Q: The target is the protein with UniProt accession Q56419: MEGRTLEEVQEEVFKRHGVLVPKKELEDLAKALEEAGLLLTEKVEARLKEEEEKLKRERPMRLAGLSYPEGEREARAFLEAFRASYPGEGEEARVLLMPHLEPSRVPEVYGAALAALEKTPPPERIYLVGVAHRPLKEKAAALPVPFQTPFGPALPDLPALQALDALLPFELFNTPLAFREEHSLELPLFFLKGRFPEARVLPLLVARRSPELGEALKVVLRDFPGLLVLAVDLSHVGPRFGDTPLTRTLAEEARRRDLGFLERLAEGEPEAALAFLGANPTRIDGVEVVASLLPLLRERKGKVLAHRLDLEAPTLSAVGAGTLVL

The starting binder is: SPEALELLKYLILYLKEAIAEAKKALKEGDPEKLEEALKELERLAEGLFLASLLAKGDPEALKKLAEEIEKLKEEIEKLKKELEK

Modelled complex:
Amino acid sequence: MEGRTLEEVQEEVFKRHGVLVPKKELEDLAKALEEAGLLLTEKVEARLKEEEEKLKRERPMRLAGLSYPEGEREARAFLEAFRASYPGEGEEARVLLMPHLEPSRVPEVYGAALAALEKTPPPERIYLVGVAHRPLKEKAAALPVPFQTPFGPALPDLPALQALDALLPFELFNTPLAFREEHSLELPLFFLKGRFPEARVLPLLVARRSPELGEALKVVLRDFPGLLVLAVDLSHVGPRFGDTPLTRTLAEEARRRDLGFLERLAEGEPEAALAFLGANPTRIDGVEVVASLLPLLRERKGKVLAHRLDLEAPTLSAVGAGTLVL
Amino acid sequence: SPEALELLKYLILYLKEAIAEAKKALKEGDPEKLEEALKELERLAEGLFLASLLAKGDPEALKKLAEEIEKLKEEIEKLKKELEK
Repeated sequence: MEGRTLEEVQEEVFKRHGVLVPKKELEDLAKALEEAGLLLTEKVEARLKEEEEKLKRERPMRLAGLSYPEGEREARAFLEAFRASYPGEGEEARVLLMPHLEPSRVPEVYGAALAALEKTPPPERIYLVGVAHRPLKEKAAALPVPFQTPFGPALPDLPALQALDALLPFELFNTPLAFREEHSLELPLFFLKGRFPEARVLPLLVARRSPELGEALKVVLRDFPGLLVLAVDLSHVGPRFGDTPLTRTLAEEARRRDLGFLERLAEGEPEAALAFLGANPTRIDGVEVVASLLPLLRERKGKVLAHRLDLEAPTLSAVGAGTLVL
Repeated sequence: SPEALELLKYLILYLKEAIAEAKKALKEGDPEKLEEALKELERLAEGLFLASLLAKGDPEALKKLAEEIEKLKEEIEKLKKELEK
């Protein structure tokens, strides 16, 4: 950026084809670059370092008082209310798929997860795999620090995290700042820590398909047994996600797509589940998580406990959520 | 912020167009002028990456932008490797 203007770069690239970008568009882009450069000033760099250093020690709650109660007593009552919203029985999980959508929007889906946890012996550790909503420097990342909850800190399983890092072709601890606002870990962790207060956690994010992660986790789980949790949402449809406004037909298709995906996972056929999604696999949140973890999902049979396609009337959009035990 | 998200969207669209034009210029055979241009595009893409880490806003919108930023960085890297041949 320094020492060369965007105009110079643009002129170099575009003049070879006889196409010139209008001067106003060039000026608008130059202003945008100055604002991006301001984000890279000494003040911004110092802020980045400060936030990163904080995240190397702990990950604070960001959603307390917003998505769940801040106080422990109120948080306990919140868990009980969510369990009560699902009238069914759970089943023991060795792998649990659960949502990370705002809990109040899909209470019975989280309730089904709690029902599964009731049937699950307390694990020594939880492999919590969420979806990165910020860029990662690598395909996947972890943050080996305590995550604060109303139930106390969820402590990292450092030996298991270190074993995982050693097996990967990239540094696992690569983007601390991506965890700062990441709700796909924080929301499921509230429920998991509330039910398993003694379990250690491996907080993991996937940005892009990483077969290496799945193979490494298969090895690590042999030496460090625990509960594997896929914290993923399902279909994303409508204008908030770049699609046409939701119609009844599109909602029915999204529901069938979600259930068909979950049912194939429940049959131990993760490759068939991905193939079922067809040409538009990115319409289901967390496809990259499932595609990364194939070795851990193959031949594992289970049951779909709950599903909801949650309608967002103001945006004419919807998000699917489900609970699957394997 | 909403303003940060719109700025990121604008920059991504501009970079996509610039990369497409760089691809055409590479096939037509003036790699030395393109090397300097590609270095600048790489710096812009890195700025976008860092800005997206600090931005606040709708997580789903930010995720979509993160995917686009990665694609831009990969395309720039491929063009740089083509120039080294």

A: All structures and binding changes here are computed predictions, not measurements.

Q: Where does the Y10H+L62S variant land relative to the starting binder?

A: Below it in predicted binding, so the starting binder remains the template. Its Y10, in helix 1, rests against target L29, and its L62, in helix 3, against target R134. Smaller, more polar side chains may weaken that packing, but the variant cannot be placed reliably, and neither mutation can be blamed alone.

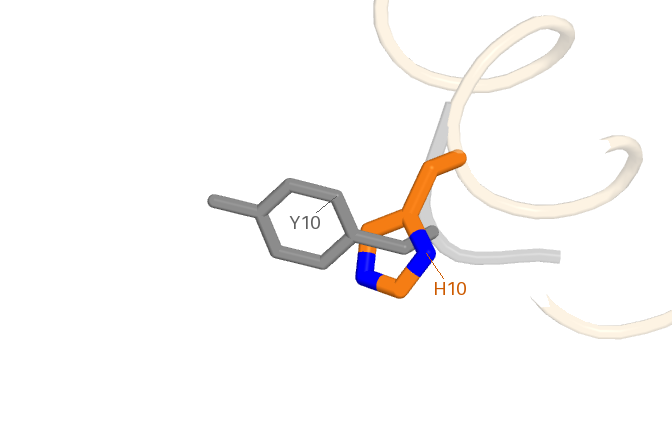
Y10H, with the old binder laid onto the new pose, the old side chain gray and the new one orange; target residues, blue in other close-ups, are too distant to be drawn. Only one of the repeated predictions is pictured each time, with dashes for its possible hydrogen bonds; the text goes by what most predictions agree on, which may be fewer bonds.

Q: How does predicted affinity change with Y10F+L13E?

A: It rises sharply, and this variant becomes the template. Both mutations lie in helix 1. The binder shifts, position 10 trades target L29 for target V13, and binder L53 gains a backbone hydrogen bond to target R180. Position 13 has no steady contact before or after. Losing the tyrosine hydroxyl may suit the nonpolar valine, though the mutations' effects are not separated.

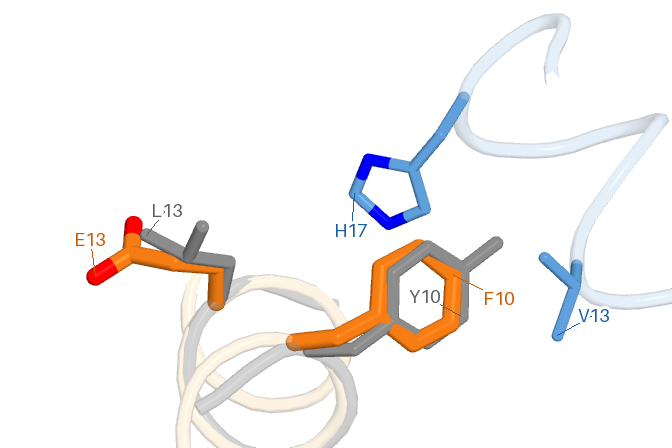
Y10F+L13E near target V13 and H17, with the old binder laid onto the new pose.

Q: Would F49V+L62E+A66E+E70R hurt how this binder sticks to the target?

A: Yes, it is predicted to hurt badly, so the template stays. In the template, F49 in helix 2 lies against target P135, L136 and K137. From helix 3, L62 and A66 touch the same target loop around R134, and E70 forms a salt bridge with target R208. The variant's placement is uncertain, but it plausibly loses nonpolar cover over the loop and sets a positive charge against R208.

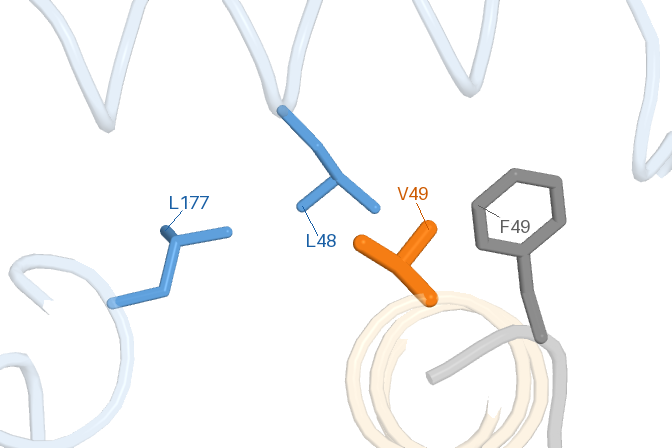
F49V with target L48 and L177, the old binder overlaid on the new pose.

Q: In which direction does E3L+A4S+A51V push binding?

A: Predicted binding stays about level, and the mutations are not kept. In a shifted pose, binder L3 in helix 1 reaches target L38, which position 51 in helix 2 touches as either alanine or valine. Position 4 stays out of contact. Helix 1 also picks up target A32 and A36, so new nonpolar contacts do not necessarily bring a gain.

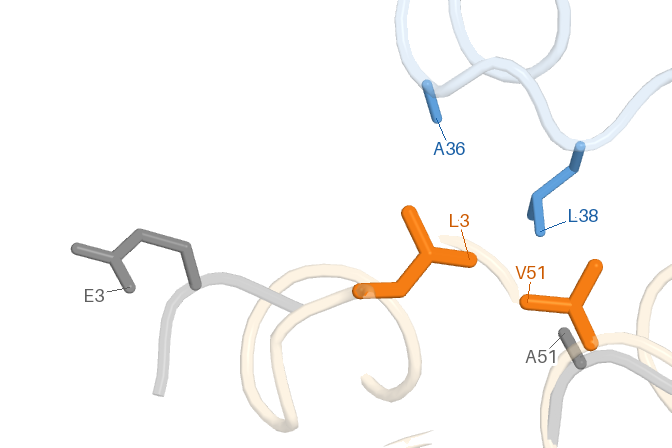
A51V and E3L near target A36 and L38, with the old binder overlaid on the new pose.

Q: Where does L7F+E60L+K64H land relative to the template?

A: Far below it in the predictions, so it is dropped. The template's L7, in helix 1, meets target L29 and L33. In helix 3, its E60 hydrogen bonds to target H133 and H236, and its K64 to the backbone of target F241. A leucine side chain cannot make those bonds, and histidine has less reach than lysine. Either could matter, but there is no dependable pose to show it.

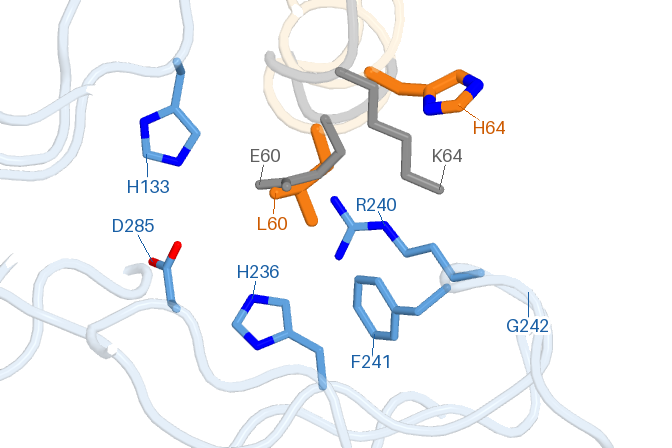
E60L and K64H among target H133, H236, F241 and D285.

Q: What happens to predicted affinity with A4L+L7F+F10E+A51L?

A: It rises slightly, making this the template. The pose shifts, and binder F7 sits against target L6 and L33, while L51 meets target L40 in place of L38. Larger nonpolar side chains may fit this leucine-rich surface better. Binder E10 gives up target V13, which binder Y14 now touches, and L4 has no steady partner. Hydrogen bonds from binder L53 to target R134 and from binder E60 to target H133 are lost, perhaps limiting the gain.

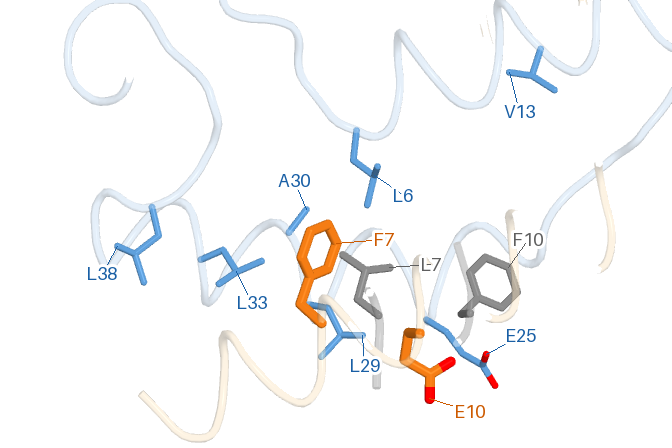
L7F and F10E with target residues including L6, V13, L29 and L33.

Q: Would F7L alone hurt binding?

A: Yes, it is predicted to, and the template keeps F7. Leucine leaves target L6 and L33 for A36 as the binder moves, and binder L11 takes up the contact with L33. In this setting, the larger aromatic ring probably fills the space between the target leucines better.

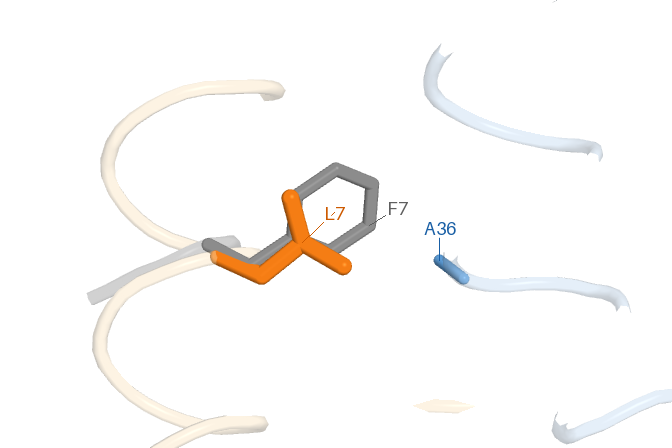
F7L beside target A36, with the old binder laid onto the new pose.

Q: Which way does F7L+E17L+S52T push binding?

A: Downward in the predictions, leaving the template unchanged. With the pose shifted, binder L7 has no steady contact, and L17 in helix 1 only grazes target V21, where glutamate had no partner. In helix 2, T52 keeps serine's backbone hydrogen bond to target R134 and its contact with P135. Losing the phenylalanine could be enough to explain the decline.

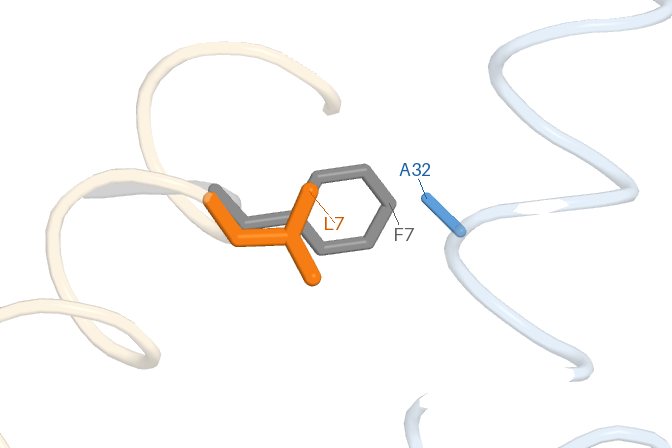
F7L near target A32, with the old binder laid onto the new pose.

Q: Where does F7L+E67R land against the template?

A: Above it in predicted binding, and both mutations carry forward. Binder E67, in helix 3, has no steady contact, whereas R67 hydrogen bonds to the backbone of target A132 and R134 and leans on A207. Arginine's long side chain can donate hydrogen bonds to backbone carbonyls, which glutamate cannot. The pose shifts, binder E60 regains its bond to target H133, and L7 just brushes target A36. Since F7L alone is unfavorable, the gain points to E67R.

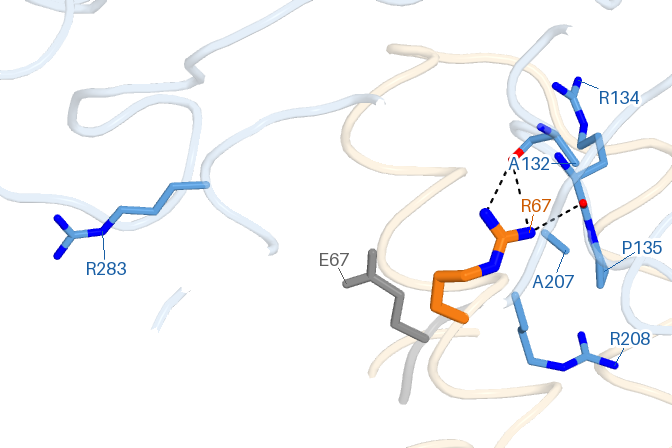
E67R with target residues including A132, R134 and A207.

Q: Describe the change in predicted affinity from L44A+L51A+R67E.

A: It falls steeply, and the template stands. Binder E67 loses the arginine's hold on the target loop, and E60 loses its hydrogen bond to target H133 as the pose moves. In helix 2, A44 newly touches target L33 and A51 still meets target L40. That makes R67E the likeliest cause, though the smaller side chains may contribute.

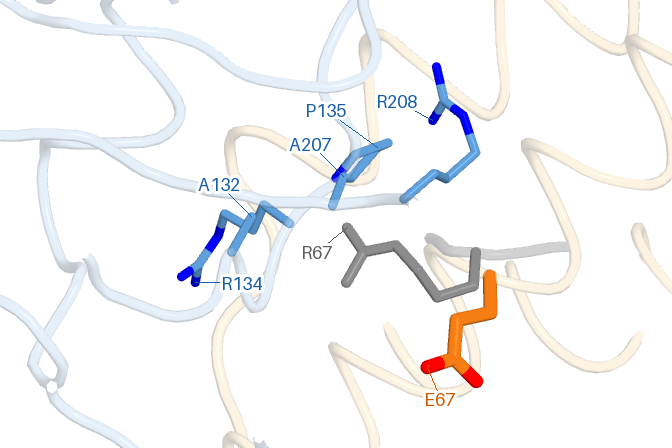
R67E beside target A132, R134, P135, A207 and R208.

Q: Would L50K hurt how the binder sticks?

A: No, it is expected to have little effect, and it is not adopted. In helix 2, lysine preserves leucine's contact with target L48, presumably through its hydrocarbon stem, and adds a salt bridge to target E45. Meanwhile the bridge from binder K56 to target E181 disappears and helix 1 contacts rearrange, so gains and losses may cancel.

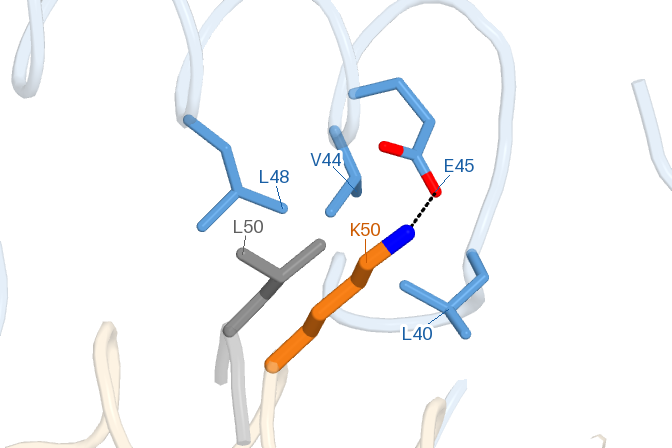
L50K among target L40, V44, E45 and L48.

Q: In which direction does E17L+R67E+K73L move binding?

A: Sharply downward, as modelled, so the template is retained. Binder L17 gains a contact with target H17, while position 73 in helix 3 stays clear of the target. Binder E67 lets go of target A132, R134 and A207, and the links from binder E60 to target H133 and binder K56 to target E181 break. The added packing seems a poor exchange for these polar bonds.

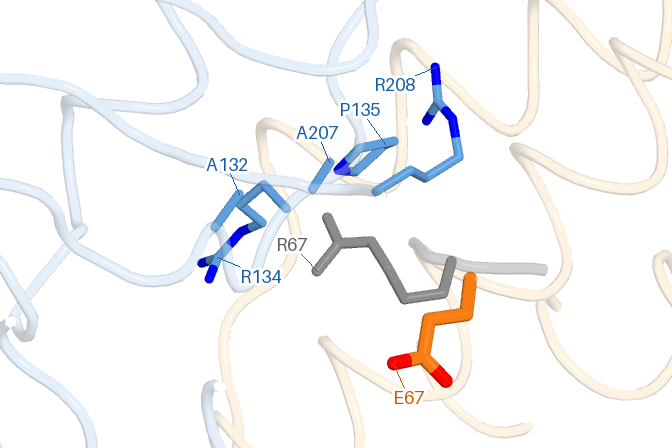
R67E with nearby target residues including A132, R134 and A207.

Q: Where does E17L+A61E+R67E stand relative to the template?

A: Far below it in predicted binding, so it is set aside. Binder L17 now rests on target V21, and position 61 in helix 3 has no steady partner either way. Again E67 is disengaged and the same E60 and K56 bonds are lost, suggesting that the shared R67E drives the fall.

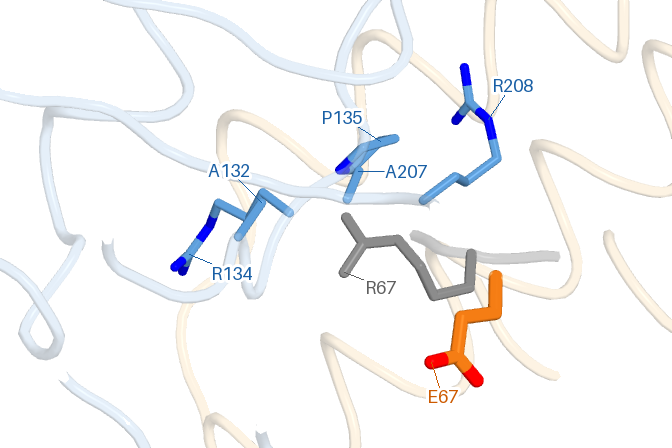
R67E shown with target A132, R134, P135, A207 and R208.

Q: How does predicted affinity respond to Y14W+R67E?

A: It falls a long way, and the template holds. In helix 1, W14 settles against target V13, L29 and L33 in a shifted pose, whereas the template's tyrosine has no steady contact. Binder E67 even finds a salt bridge with target R283. Neither appears to replace arginine's bonds to the loop backbone, or the E60 and K56 bonds that vanish here too.

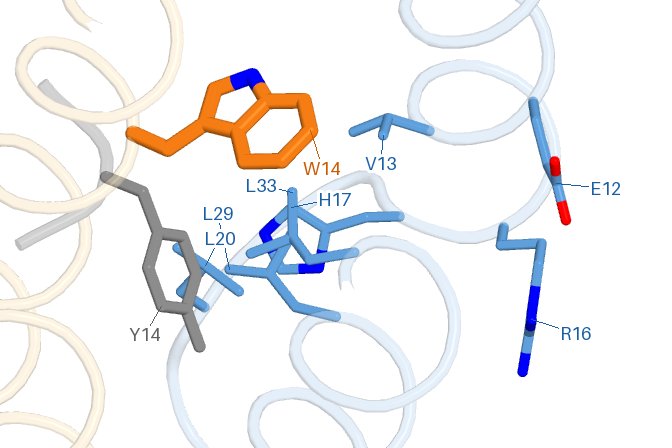
Y14W among target residues including V13, L29 and L33.

Q: Which design comes out best overall?

A: The template reached with F7L+E67R, which is predicted to bind far better than the start. Position 7 is back to leucine, so its net mutations are A4L+Y10E+L13E+A51L+E67R.

Its sequence is: SPELLELLKELIEYLKEAIAEAKKALKEGDPEKLEEALKELERLAEGLFLLSLLAKGDPEALKKLAREIEKLKEEIEKLKKELEK

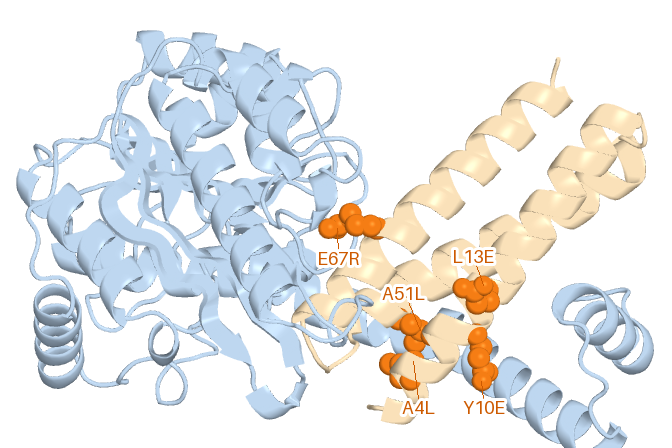
The whole final complex, with the target pale blue, the binder pale orange and side chains that differ from the start as orange spheres.

Q: What does this target want from a binder?

A: The predictions favor a close grip on the target loop from A132 to K137. The clearest preference is for arginine at binder position 67, bonding to that loop's backbone. Binder F49 and A66 supply aromatic and small nonpolar surfaces, while S52, A55 and K63 add backbone hydrogen bonds. Around them, binder E60 bonds to target H133 and H236, and salt bridges join binder D58 to target R240, K63 to target D285, and E70 and E74 to target R208. These supporting roles rest on modelled contacts and, for some, combined mutations.

Against the target's helices, binder leucines 11, 50, 51 and 54 cover target L33, L40 and L48. Position 50 tolerates lysine, and phenylalanine beats leucine at position 7 where they are compared directly. The predictions disfavor glutamate at 67, and combinations that strip nonpolar side chains from 49 and 62 or acids from 60 or 70. Extra nonpolar contacts from helix 1 do not appear to make up for a weaker hold on the loop.